Designing a helical minibinder against a bacterial mobile element protein

The site on this bacterial mobile element protein posed a problem of mixed chemistry. Its helices offered leucine, isoleucine and tyrosine side chains interspersed with arginines and histidines, so a binder had to cover greasy surface without leaving polar groups stranded. All structures and binding effects described here were computed rather than measured.

Target sequence: MPKRIQLPDDFYKHDFKQLAKIEKHPRTRIRFIGLSHIQNGKSYEQVAQYLLQSLSAVKQWVRHYKDEGIDGLKEKQRSGRPSKARNQNHTKLLQSILAMQNNKNGGRVRLKDIQNMLAKDFNIHYQNINGVHYLLTKLGLS

Starting binder: MSEEIEKQMKKVQQDMQNFQEILDIIDDIIENEPMSGKIKEDLEEILEIAFEMYEAAMEELEKLQEKQ

The starting design had 68 residues and met the target with two helices joined by a loop. Each step mutated the template, meaning the best design up to that point, and was compared with it.

1. D42G made no appreciable difference in the prediction, and the template was kept. The binder's Asp42, in helix 2, had only grazed target Gln101 and Val109, and glycine made no lasting contact. New interactions elsewhere, including a salt bridge from binder Glu33 to target Arg86, may have offset the loss.

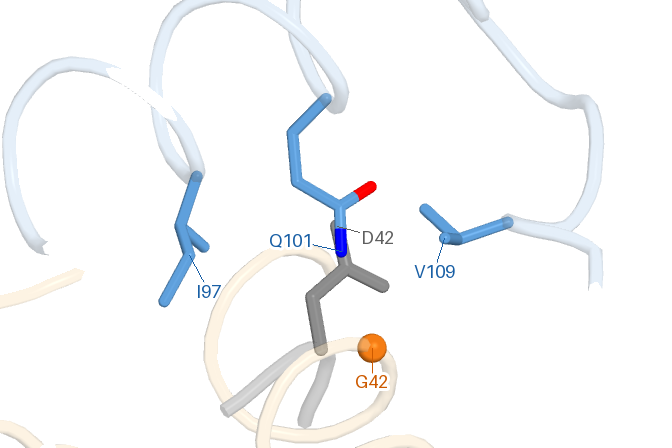
D42G is shown near target Ile97, Gln101 and Val109, with the old side chain gray, the new one orange and target residues blue, as in all close-ups. Dashes in these pictures mark polar contacts in a single prediction; the text counts only contacts that most of the models share.

2. L23N + I49F was computed to be unfavorable and was discarded. Binder Leu23 in helix 1 had rested on target Pro26, and Ile49 in helix 2 on target Leu111. The variant could not be placed reliably. A polar amide against proline or a bulky ring in place of isoleucine could each have been responsible.

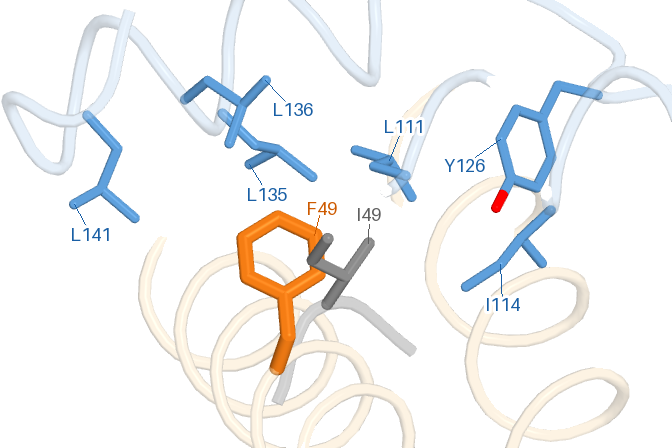
I49F is shown with target Leu111, Ile114, Tyr126 and Leu135.

3. E55V came out ahead in the prediction and became the template. Both glutamate and valine at this helix 2 position merely brushed target Ile33. Elsewhere, binder Glu33 settled against target Leu94, while binder Glu52 lost its salt bridge to target Lys138. Removing a charge beside a hydrophobic residue plausibly helped, though the contacts offered no clear explanation.

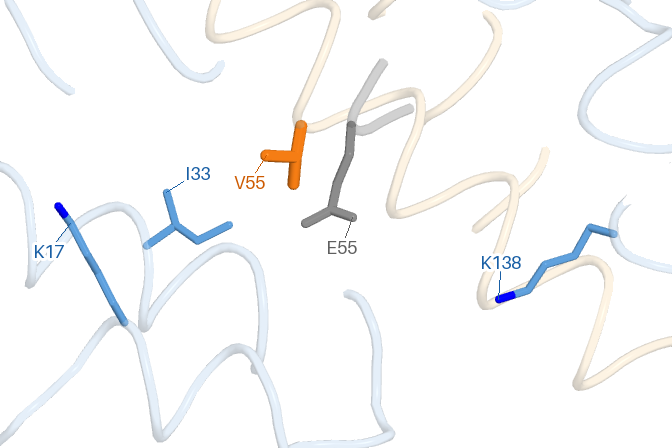
E55V is shown with target Lys17, Ile33 and Lys138.

4. F19M + E33Q was computed to be neutral and was not carried forward. In helix 1, methionine reached target Tyr126, whereas Phe19 had lacked a steady partner. In the binder's loop, glutamine lay against target Leu94 just as Glu33 had, suggesting that this contact needed no charge.

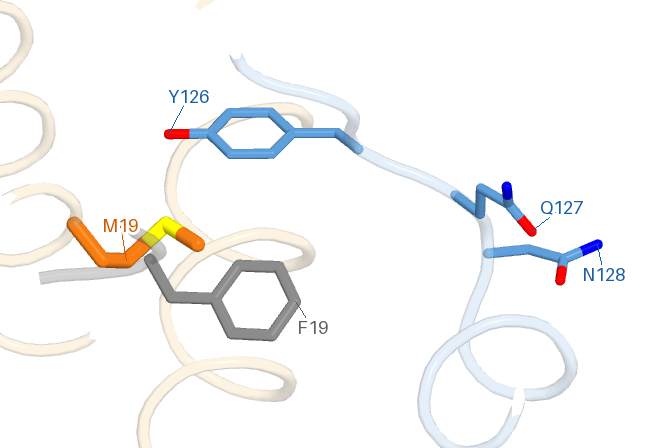
F19M is shown with target Tyr126, Gln127 and Asn128.

5. K11E + M58F fell far behind in the prediction and was dropped. Binder Lys11 in helix 1 had only skimmed target Gln127, but Met58 in helix 2 had nestled among target Ile33, Tyr50 and Leu51. No dependable binding mode emerged. A rigid ring may not have fitted where flexible methionine did, although the charge reversal could also have contributed.

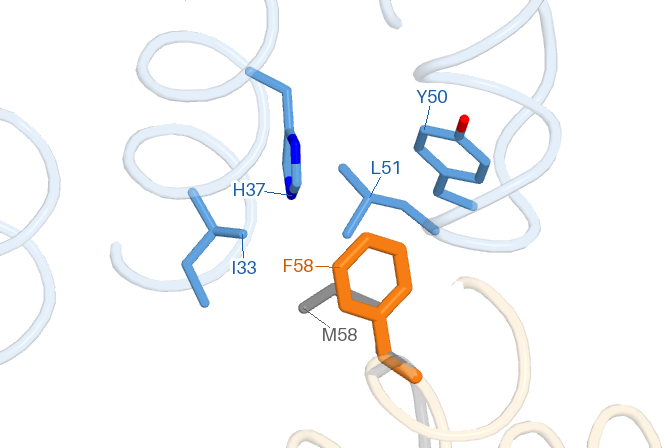
M58F is shown with target Ile33, His37, Tyr50 and Leu51, with the variant laid onto the earlier design's pose.

6. F51Q + M58N was computed to be strongly unfavorable, so the template stood. Binder Phe51 in helix 2 had lain against target Arg29 and Ile33, and Met58 shared that isoleucine. The variant's placement was uncertain. Amides at both positions probably covered this largely nonpolar surface poorly, but their separate costs were unknown.

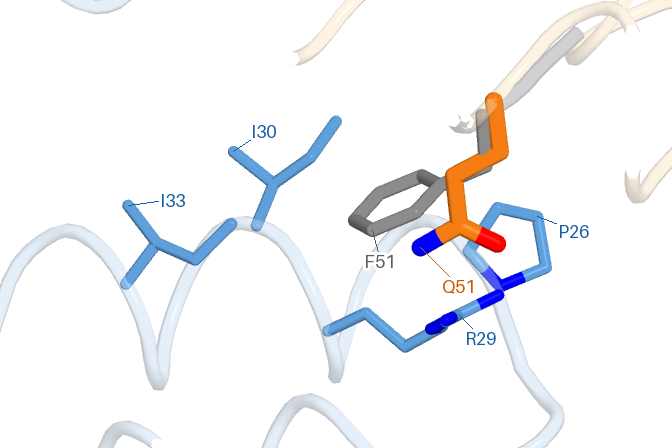
F51Q is shown with target Pro26, Arg29, Ile30 and Ile33, with the variant superposed on the earlier design's pose.

7. With K38L + I39R, early in helix 2, the prediction came out level, and neither mutation was kept. Binder Lys38 had sat near the like charge of target Arg108, and leucine instead met target Leu94, Ile97 and Leu98 in a shifted pose. Arg39, however, only skirted target Gln101, Gly106 and Gly107, giving up isoleucine's packing against Gln101 and Val109. A gain and a loss may have cancelled.

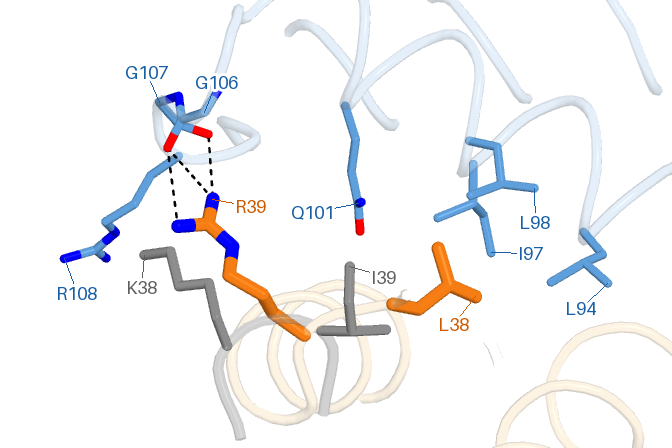
K38L + I39R is shown with target Leu94, Ile97, Leu98, Gln101 and Arg108, with the old binder laid onto the new pose.

8. E33D + L47R came out well behind in the prediction and was set aside. The binder's loop residue Glu33 had touched target Leu94, and Leu47 in helix 2 had covered target Pro26. No trustworthy complex was obtained. Arginine brought positive charge toward a nonpolar contact near target Arg29, while aspartate shortened the loop's reach; either could have hurt.

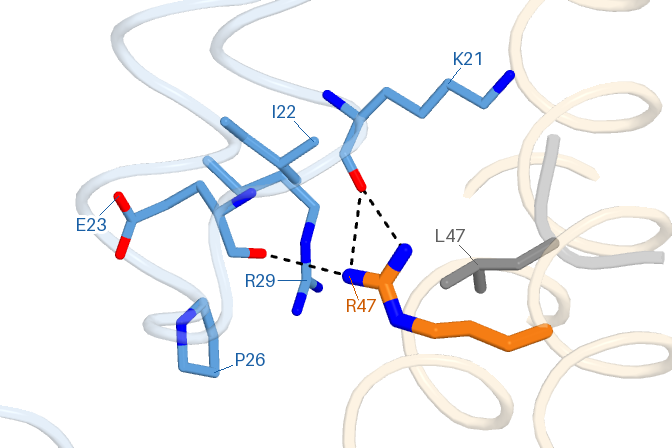
L47R is shown with target Lys21, Glu23, Pro26 and Arg29.

9. For I39M + F51Q, the computed effect was markedly unfavorable, and the template was unchanged. Binder Ile39 had contacted target Gln101 and Val109, and Phe51 target Arg29 and Ile33; the variant found no convincing orientation. Since position 39 had accepted arginine alongside K38L, suspicion fell mainly on the lost phenyl ring.

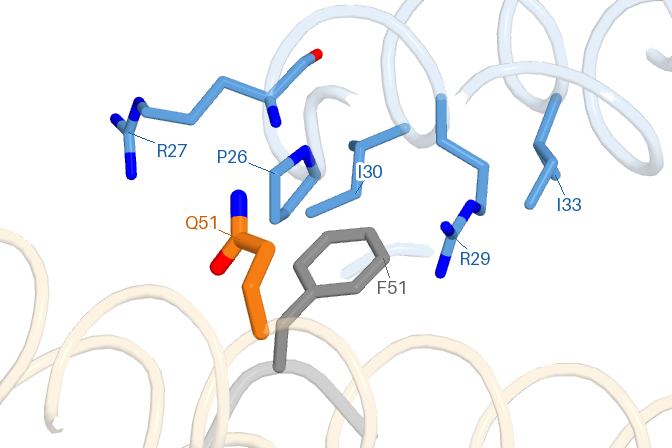
F51Q is shown with target Pro26, Arg27, Arg29, Ile30 and Ile33.

10. F19I + F51L also lagged far behind in the prediction and was abandoned. Binder Phe19 had no stable contact to lose, whereas Phe51 had its seat on target Arg29 and Ile33. Again the binding mode was unresolved. Leucine preserved hydrophobicity, so the size or flat face of the ring may have mattered, although position 51 was never changed alone.

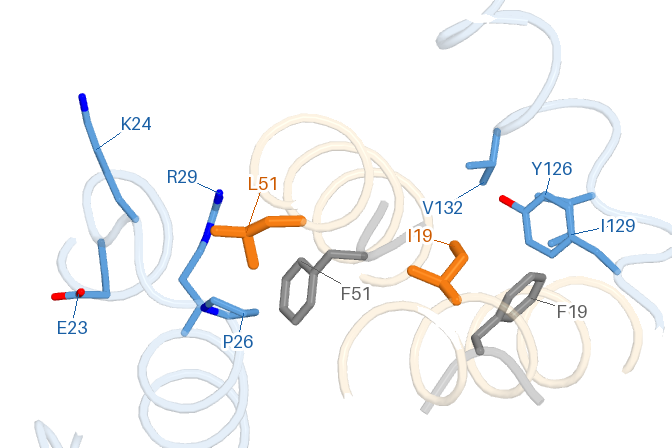
F51L + F19I is shown with target Pro26, Arg29, Tyr126, Ile129 and Val132.

11. E31R was computed to be favorable and was adopted. Late in helix 1, binder Glu31 had formed a salt bridge with target Arg78. The pose shifted, and arginine instead lay against target His25 and hydrogen-bonded to it. Its long, hydrogen-donating side chain apparently gained more there than the probably exposed ion pair had supplied.

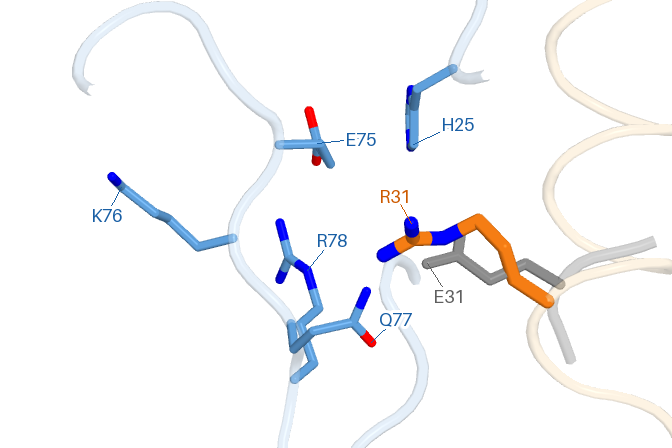
E31R is shown with target His25, Glu75 and Arg78.

12. L23M + A57N came out ahead in the prediction, and both mutations entered the template. Met23 kept leucine's contact with target Pro26, while Asn57 in helix 2 lost alanine's faint touch on target Leu135. Binder Glu44 gained a salt bridge to target Lys24 and binder Tyr54 settled on target Leu51, although Phe51 left target Ile30. The benefit may have come from this repacking and could not be assigned to either mutation.

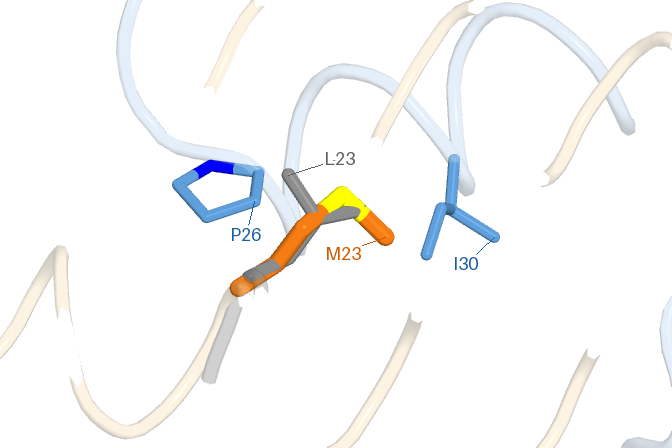
L23M is shown with target Pro26 and Ile30.

13. D15Q + L61W proved unfavorable in the computation and was not retained. In helix 1, Gln15 lost aspartate's marginal contacts with target Gln127 and Asn130. Late in helix 2, tryptophan added target Gln49 to leucine's contact with Tyr50, but the pose moved. Binder Glu62 gained a hydrogen bond to Tyr50, while Gln65 lost that ring and Glu33 its salt bridge to target Arg86. The bulkier side chain may have displaced its neighbors.

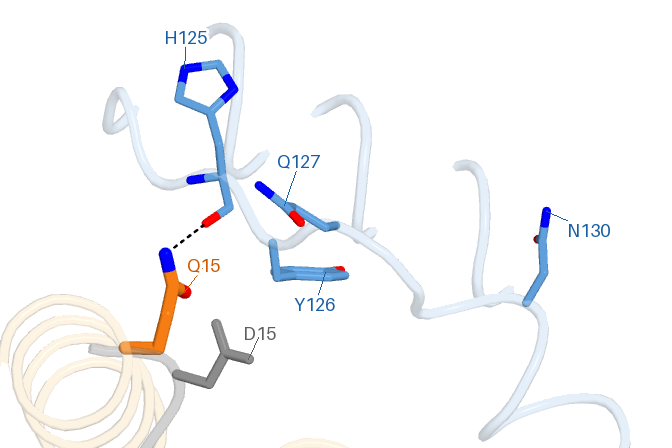
D15Q is shown with target His125, Tyr126, Gln127 and Asn130.

14. Q8A + Q65L was computed to be favorable and gave the next template. Position 8 in helix 1 had no steady target contact before or after. Near the binder's C terminus, Leu65 lay on target Tyr50 as glutamine had, plausibly offering the ring a better nonpolar partner, though alanine might also have stabilized its helix. As the pose shifted, binder Glu62 exchanged its salt bridge with target Lys42 for a hydrogen bond to His37, and Glu33 lost its pairing with target Arg86.

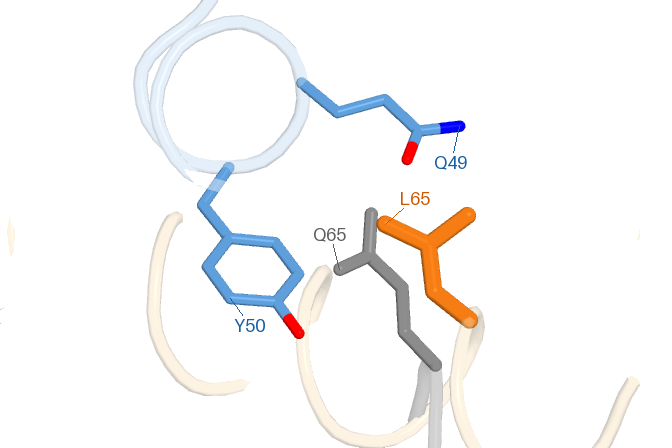
Q65L is shown with target Gln49 and Tyr50.

15. I22L + I26T, both in helix 1, moved ahead in the prediction and was kept. Binder Ile22 had contacted target Ile124, and leucine reached Leu118 as well. Thr26, like isoleucine, only grazed target Leu93. In the adjusted pose, binder Phe19 met target Ile124, Asp28 leaned on target His90, and Glu33 hydrogen-bonded to that histidine. Leucine's different branching may have improved the fit, but the two mutations were not separated.

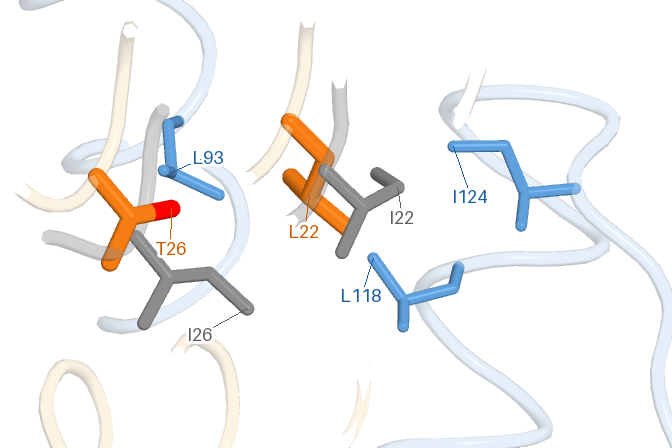
I22L + I26T is shown with target Leu93, Leu118 and Ile124.

16. E33D on its own was computed to be highly unfavorable and was rejected. Binder Glu33 had rested against target His90 and hydrogen-bonded to it, whereas aspartate held no steady contact. The pose changed: binder Met9 and Gln13 found contacts around target Gln49, but Phe19 lost target Ile124 and Tyr126, and Gln20 its hydrogen bond to target Gln53. With charge conserved, the missing methylene was the likely cause, consistent with the earlier tolerance of the equally long glutamine.

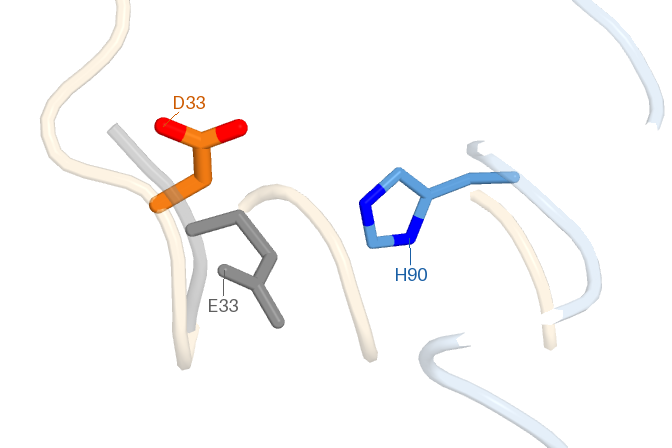
E33D is shown with target His90.

The best design came from step 15 and carried Q8A + I22L + L23M + I26T + E31R + E55V + A57N + Q65L. It came out far ahead of the start in the prediction, with a confidently modelled interface.

Final binder: MSEEIEKAMKKVQQDMQNFQELMDITDDIIRNEPMSGKIKEDLEEILEIAFEMYVANMEELEKLLEKQ

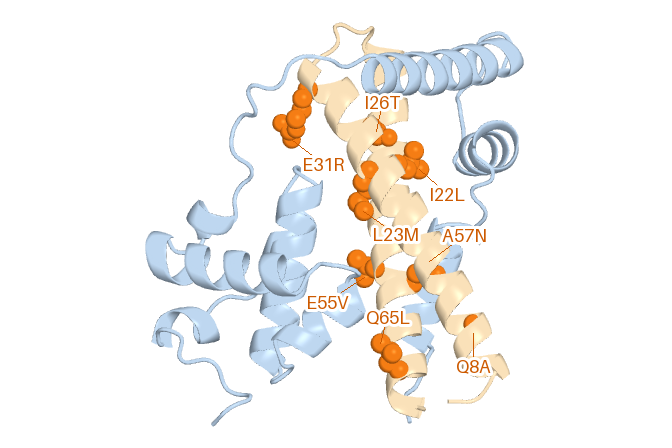
The final complex is shown with the target pale blue, the binder pale orange and side chains that differ from the start as orange spheres.

Overall, the predictions favored well-fitted nonpolar side chains along both binder helices. On helix 2, that meant Phe51 against target Arg29 and Ile33, Tyr54 against Ile30 and Leu51, flexible Met58 among Ile33, His37, Tyr50 and Leu51, and leucines at 61 and 65 on Tyr50. Binder Met23 and Leu47 covered target Pro26, while binder Leu22, Ile46 and Ile49 served the patch formed by target Ile97, Ile114, Leu118, Ile124 and Tyr126. Valine was preferred to glutamate at binder position 55.

Among polar contacts, the predictions favored reach: arginine at binder position 31 for target His25, and a side chain of glutamate's length at 33 for target His90. Binder Asp24, Asp28 and Glu48 paired with target arginines, although several other salt bridges were lost in steps that came out ahead. The clearest change to avoid was aspartate at 33. On the weaker evidence of paired mutations, the predictions also argued against replacing Phe51 or Met58, putting polar residues at 23 or 47, and adding bulky rings at 49 or 61.